Nanobody substitutions against a cyanobacterial histidine kinase

The target is a histidine kinase from Cyanobacteriota, possibly a single domain of it.

Target sequence: MSIPCQIVVEGNPAIIYASRNGAPDKVRRILKPFLGKFCQEREAAGEYHDTPECLVAQIVVRFGFEICEDDFSNLKVSMTYDPNAEYIYSVESDLTVQVWIPEEEYRQNPALGLKGCRLLPEEGWKID

Starting nanobody, numbered sequentially like the target: EVQLVESGGGLVQAGGSLRLSCVASGITLSGHITAWYRQPPGNERDWVATIKDSFLNYADSVKGRFTVSRDNAKNTLYLQMNSLEPEDTATYYCWDSKEFIWGQGTLVTVSS

Co-folded model of the target and the binder:
Amino acid sequence: MSIPCQIVVEGNPAIIYASRNGAPDKVRRILKPFLGKFCQEREAAGEYHDTPECLVAQIVVRFGFEICEDDFSNLKVSMTYDPNAEYIYSVESDLTVQVWIPEEEYRQNPALGLKGCRLLPEEGWKID
Amino acid sequence: EVQLVESGGGLVQAGGSLRLSCVASGITLSGHITAWYRQPPGNERDWVATIKDSFLNYADSVKGRFTVSRDNAKNTLYLQMNSLEPEDTATYYCWDSKEFIWGQGTLVTVSS
Repeated sequence: MSIPCQIVVEGNPAIIYASRNGAPDKVRRILKPFLGKFCQEREAAGEYHDTPECLVAQIVVRFGFEICEDDFSNLKVSMTYDPNAEYIYSVESDLTVQVWIPEEEYRQNPALGLKGCRLLPEEGWKID
Repeated sequence: EVQLVESGGGLVQAGGSLRLSCVASGITLSGHITAWYRQPPGNERDWVATIKDSFLNYADSVKGRFTVSRDNAKNTLYLQMNSLEPEDTATYYCWDSKEFIWGQGTLVTVSS
């Protein structure tokens, strides 16, 4: 089943698009343990200034490894929101993740980004 | 202890106005995504409005009638409800994104 999603990271304008496996239960199962490890490694390294850029790159690698199933077209990075996303994940600077569902306003004007979406509070998470 | 406490609910006639407050303690709301939800009697909890810093979003059913705002100095989230309709009858809850917590709710009853 194809459930497309997007991931955005606070502090970086890049938008990660996955054409499948974008439902919250699957994305959380992959992303939550990874964000925990990313947090530990960042703290151990003592480096903070380019964390959003590093995080974006590592999320792309993680999803390419776990979600895209050897099809290069399943994952892309863009500077623009895609109208077809069924879920959007916002990763905040403290690595809290919120889950958003695009509304019709977003579908008509994807440039609205999260302003065109409603929040799903029960689907979000924070690292332990 | 982290808590959200809603207040300002009550009985109001259709066409009336009401202002709900959500006071946070043990947590600072500034910079957080915070939201209002409502649960009509016997129904699921529905999204009403979201606020983060400068961006606001509303459910279609309340656009133009409800306004969400936040006073960071008072650590309080507000929902101004105007032109109330009987369909707005519900228990209203506030929610905070960083702690993933709900308030206990405040009941709004709109009579015809």

All structures and binding outcomes here are computed predictions, and none has been measured.

Q: Is F100L, in the nanobody's CDR3, predicted to be a gain-of-affinity substitution?

A: No, predicted affinity falls sharply. The nanobody's F100 rests against target T96, G124, W125 and K126, and with leucine the complex cannot be modelled with confidence. This patch may need a broad, flat ring. The starting design remains the current lead.

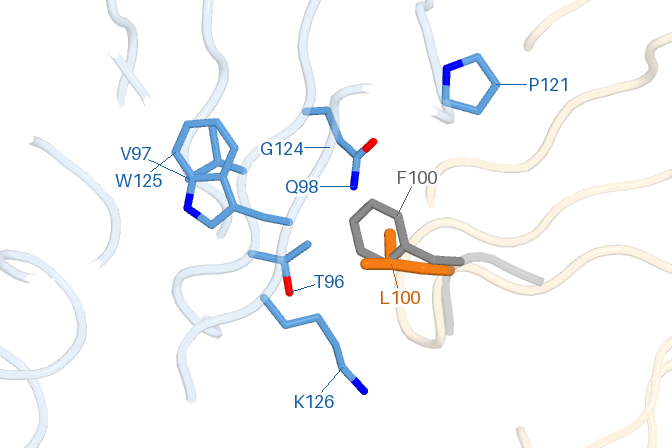
F100L near target T96, G124, W125 and K126, with the old side chain gray, the new one orange and target residues blue. Each close-up shows one of several predicted models, with close polar atoms joined by dashes; the text counts only contacts that most of the models share.

Q: Does the S97A variant, also in CDR3, lose predicted affinity for the target?

A: No, it gains predicted affinity. Alanine keeps serine's backbone hydrogen bond to target Q98 and also packs against that residue, so the site may suit a small nonpolar group. The gain comes although nanobody K98 loses its salt bridge to target E92 and nanobody D60 sits close to the like-charged target E105. S97A joins the current lead.

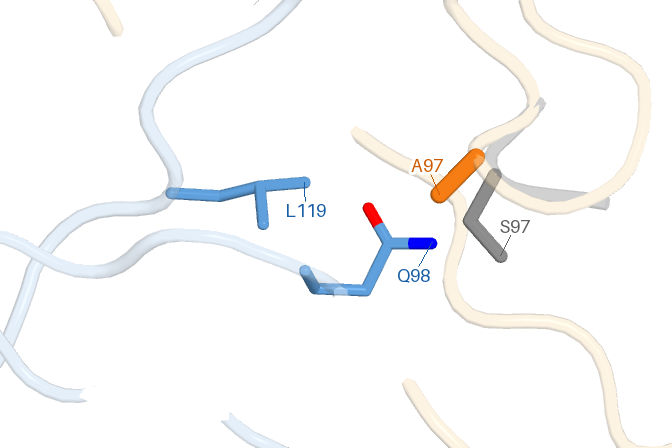
S97A beside target Q98 and L119.

Q: With A97 in place, is F100L expected to favor binding or disfavor it?

A: It strongly disfavors it in the model. The ring's contacts with target T96, G124, W125 and K126 again give way to an uncertain placement. Alanine at nanobody position 97 does not compensate, and F100 stays.

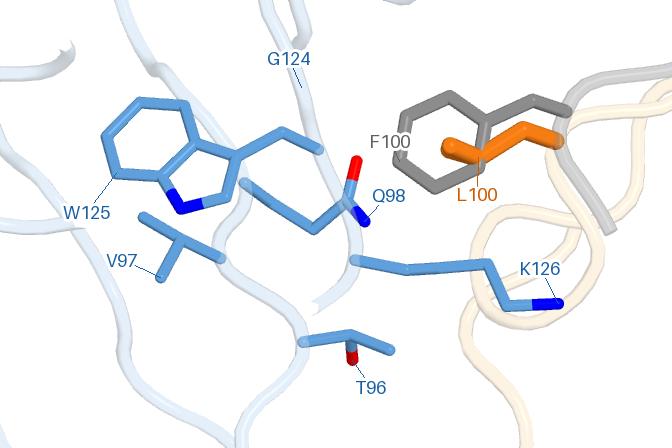
F100L beside target T96, G124, W125 and K126.

Q: Before F100I goes on an order sheet, is it predicted to hurt binding?

A: Yes, predicted binding suffers badly, and no reliable complex emerges. Isoleucine is hydrophobic like leucine, but branches closer to the backbone. Since neither can stand in for phenylalanine, hydrophobicity alone seems insufficient beside target W125. The current lead is unchanged.

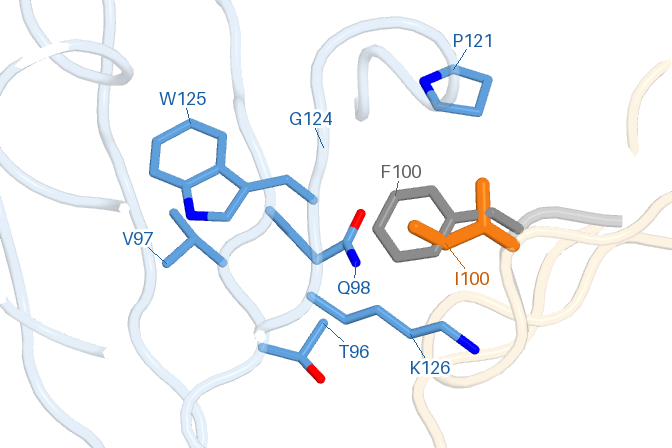
F100I beside target T96, G124, W125 and K126.

Q: Is the F55L variant, in CDR2, predicted to bind the target more strongly?

A: No, it appears to bind more weakly. Nanobody F55 lies against target W100, L114 and K115. Leucine keeps the latter two contacts but no longer reaches the tryptophan, while nanobody I33 picks up contact with target Q98. The missing ring contact is a possible cause, though one variant cannot establish that. F55 is retained.

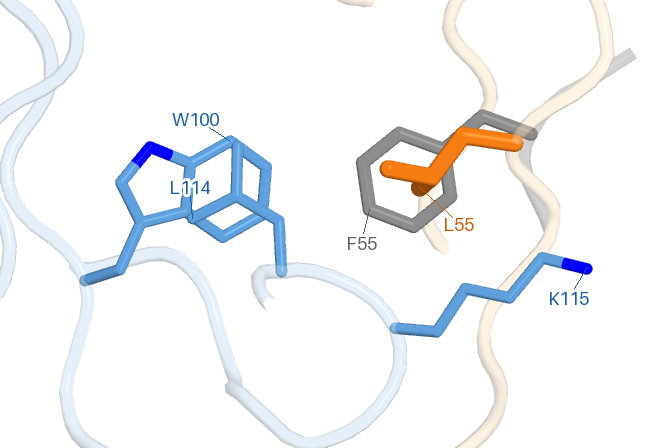
F55L beside target W100, L114 and K115.

Q: Is F55D a gain-of-affinity substitution in the model?

A: No, predicted affinity is about the same. Aspartate touches only target K115, giving up target W100 and L114. Nanobody K52 now packs against target W100 and loses its salt bridge to target E92. That new packing, or a negative charge near the target's lysine, might compensate. Either way, losing the ring cannot by itself explain the leucine result. The current lead keeps F55.

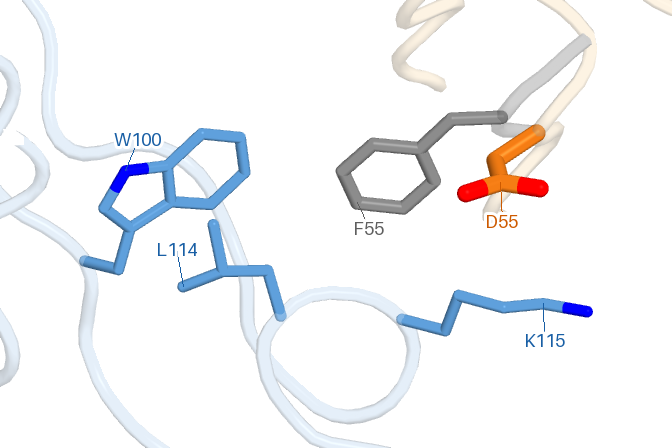
F55D beside target W100, L114 and K115.

Q: Does the A97L variant lose modelled affinity for the target?

A: Yes, a great deal of predicted affinity is lost. Nanobody A97 sits against target Q98 and hydrogen-bonds to it through the backbone, whereas the leucine variant has no dependable binding arrangement. A space that suits a methyl group is probably too tight for a branched chain. A97 stays.

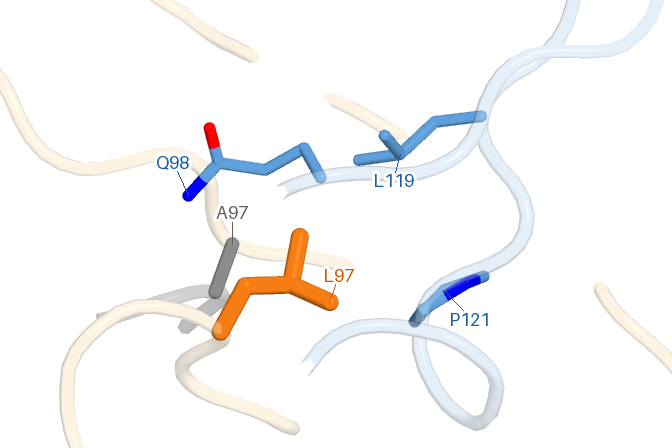
A97L beside target Q98, L119 and P121.

Q: Is I33T, in CDR1, predicted to favor binding or disfavor it?

A: It favors it in the model. In the current lead, isoleucine packs only against target W100. Threonine keeps that contact, and both packs against and hydrogen-bonds to target Q98. Its methyl and hydroxyl plausibly suit a site shared by an aromatic ring and an amide. Nanobody K52 also gains contact with target W100, while nanobody A97 loses its backbone hydrogen bond to target Q98. I33T is carried forward.

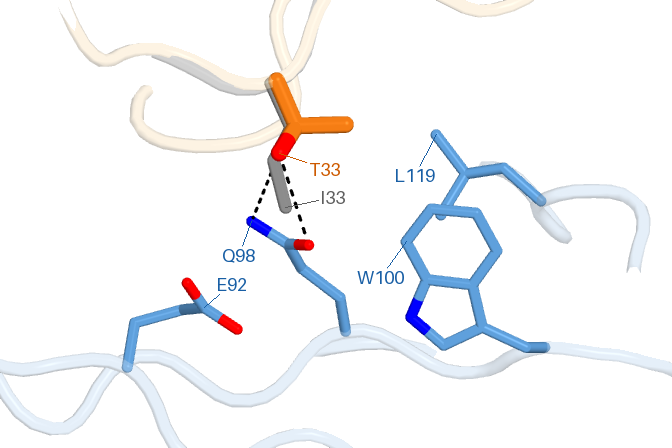
I33T beside target E92, Q98, W100 and L119.

Q: Before ordering F100L on the T33 background, should we expect it to hurt binding?

A: Yes, predicted binding is much weaker. This time the contacts can be read: phenylalanine covers target G124, W125 and K126, while leucine reaches only the first two. Nanobody D53 also lies near target E10, another negative charge. The smaller footprint fits the idea that this patch needs a broad side chain, and F100 is kept.

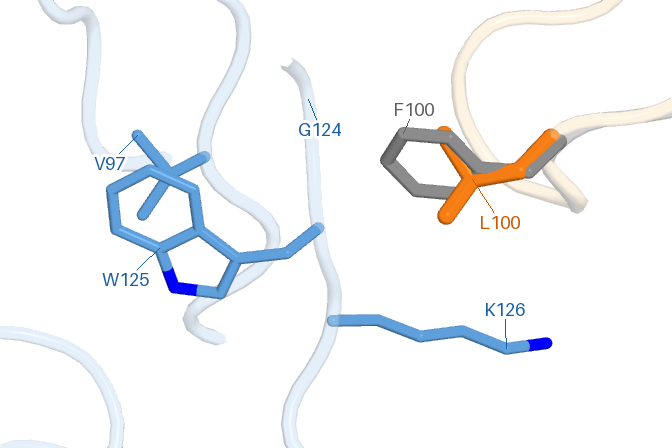
F100L beside target V97, G124, W125 and K126.

Q: Is the variant combining T34L in CDR1 and L56E in CDR2 predicted to bind more strongly?

A: Yes, it appears to bind more strongly. Nanobody position 34 has no consistent target contact with either residue, and position 56 only grazes target K115 before and after. The contacts therefore do not explain the gain. Glutamate might be weakly attracted to the lysine, or leucine might steady the nanobody's fold, but neither substitution is tested alone. Both enter the current lead.

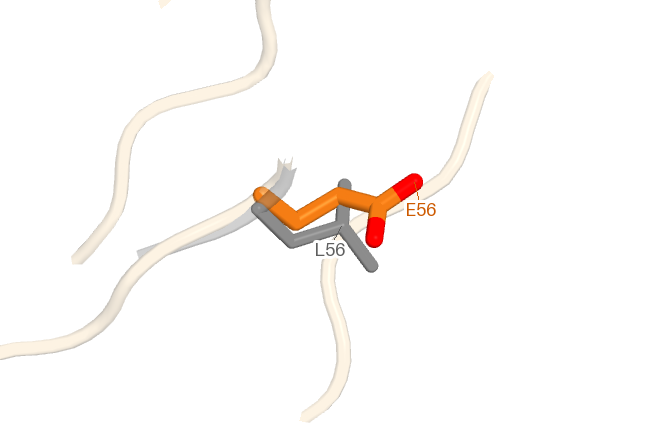
L56E, with no target residue close enough to be drawn.

Q: Next to E56, is F55L a predicted gain-of-affinity substitution?

A: No, it reduces predicted affinity. As before, leucine holds on to target L114 and K115 but loses target W100. The penalty thus recurs on a second background, although the tolerance for aspartate still rules out a simple requirement for a ring. F55 remains.

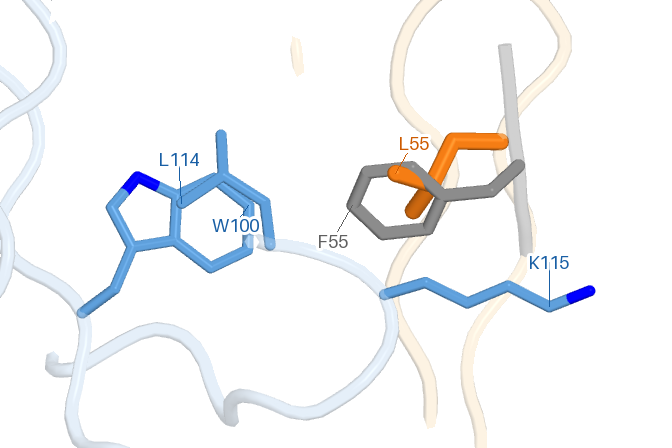
F55L beside target W100, L114 and K115.

Q: Does the T50W variant, in CDR2, lose predicted affinity for the target?

A: No, predicted affinity is roughly preserved. Threonine touches only target W100. Tryptophan adds packing against target K115 and a hydrogen bond to the backbone of target C117. However, nanobody F55 loses target W100 and L114, and nanobody N57 trades its bond to target C117 for one to target E105. The large ring seems to take contacts from its neighbors, with no net benefit. The current lead keeps T50.

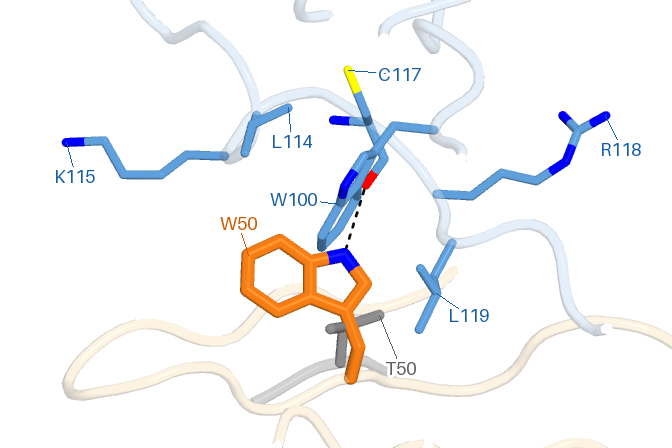
T50W beside target W100, L114, K115 and C117.

Q: Is F55R expected to favor binding or disfavor it?

A: It strongly disfavors it in the prediction. Phenylalanine's packing on target W100, L114 and K115 is lost to a complex too uncertain to read. Arginine would put a long, positive side chain near target K115, so repulsion is a reasonable guess, consistent with aspartate being tolerated. F55 is kept.

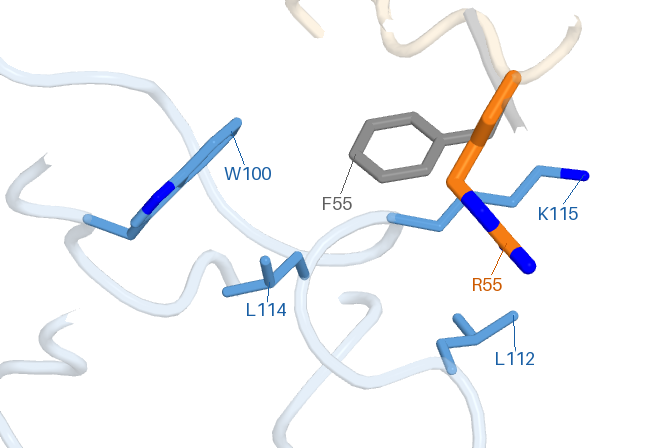
F55R laid onto the earlier design's pose, beside target W100, L112, L114 and K115.

Q: Before N57Q in CDR2 and E99Q in CDR3 are ordered together, is the pair predicted to hurt binding?

A: Yes, predicted binding suffers greatly. Q57 preserves asparagine's hydrogen bonds to the backbone of target K115 and C117, but loses its packing against that lysine. Uncharged Q99 gives up the salt bridge to target K126 and scarcely reaches it. Nanobody W95 and W102 also lose their contacts with target E122. The loss cannot be assigned to either substitution, and neither is adopted.

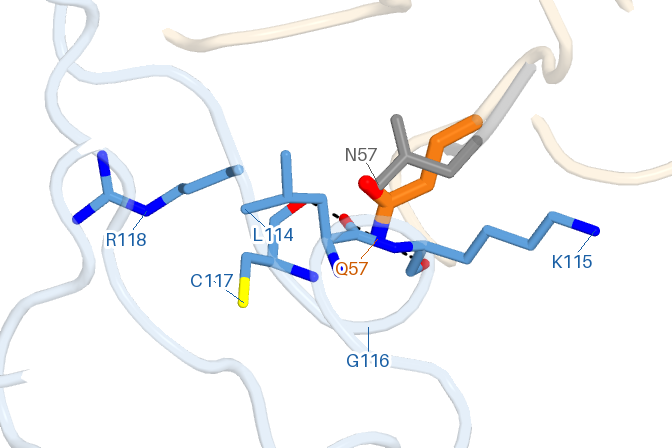
N57Q beside target K115, G116 and C117.

Q: Is the E99D variant predicted to bind the target more strongly?

A: No, it appears comparable. Aspartate keeps the negative charge but is shorter, and the salt bridge to target K126 dwindles to a marginal contact. That bridge therefore seems dispensable, although the charge itself may still matter. The current lead retains E99.

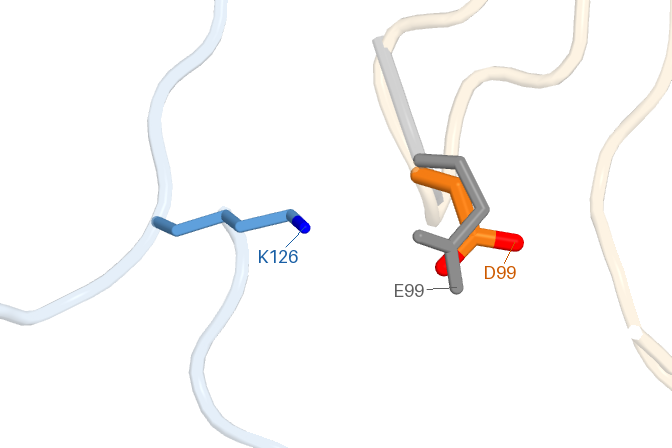
E99D beside target K126.

Q: Is N57D predicted to be a gain-of-affinity substitution?

A: No, predicted affinity drops steeply, and the nanobody cannot be placed with confidence. Asparagine packs against target K115 and hydrogen-bonds to the backbone of target K115 and C117. Aspartate is similar in size, but its side chain cannot donate a hydrogen bond and would probably face backbone carbonyl oxygens with a negative charge. N57 stays.

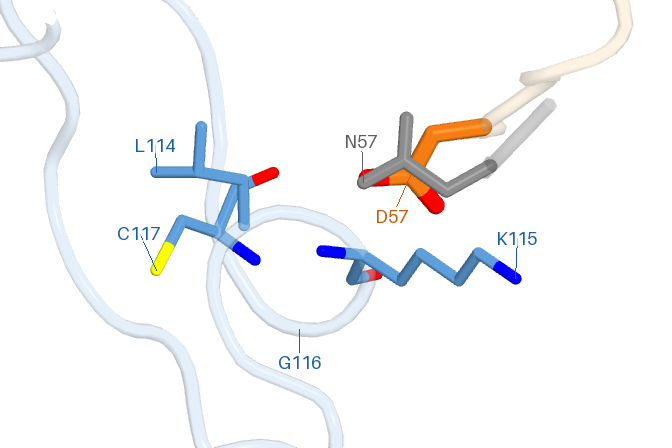
N57D beside target K115, G116 and C117.

Q: Does the variant with T33I and A97S, which restores two starting residues, lose predicted affinity?

A: Yes, much of the predicted affinity is lost. Isoleucine keeps contact with target W100 but loses threonine's hydrogen bond and packing with target Q98. Serine touches target Q98 and regains the backbone hydrogen bond. Nanobody K52 loses target E92 and W100, and nanobody W95 loses target E122. The two reversions cannot be separated here, but the result agrees with the earlier individual gains. T33 and A97 are retained.

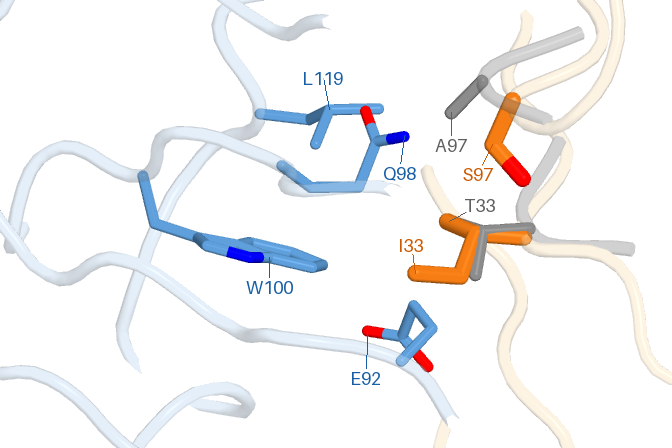
T33I and A97S beside target E92, Q98, W100 and L119.

The best design overall carries I33T, T34L, L56E and S97A. It is predicted to bind far better than the starting nanobody, with a confidently modelled interface.

Final sequence: EVQLVESGGGLVQAGGSLRLSCVASGITLSGHTLAWYRQPPGNERDWVATIKDSFENYADSVKGRFTVSRDNAKNTLYLQMNSLEPEDTATYYCWDAKEFIWGQGTLVTVSS

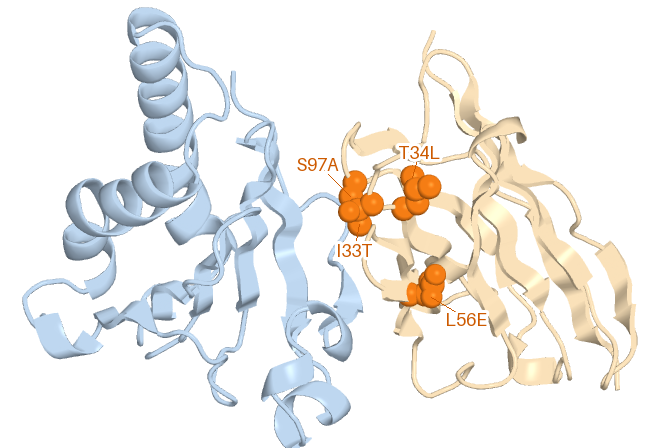
The whole final complex, with the target pale blue, the nanobody pale orange and side chains that differ from the start as orange spheres.

For this target, the predictions favor small nanobody side chains around target Q98 and W100: threonine at position 33 to pack and hydrogen-bond, and alanine at 97. They favor phenylalanine at nanobody position 100, across target G124, W125 and K126, and asparagine at 57, against the backbone of target K115 and C117. At nanobody position 55, phenylalanine and aspartate fare similarly. L34 and E56 are supported only as a pair.

Nanobody Y37, W47, W95 and W102 provide aromatic contacts along target R118, L119, P121 and E122, while nanobody K52, K63 and K98 form salt bridges with target E92, E105 and D94, respectively. These nanobody positions are never varied, so their importance is untested.

On the nanobody, the predictions argue against leucine or isoleucine at 100, leucine at 97, leucine or arginine at 55, aspartate at 57, and the N57Q and E99Q pair. Extra bulk at 50 brings no predicted gain, and the salt bridge from 99 appears optional.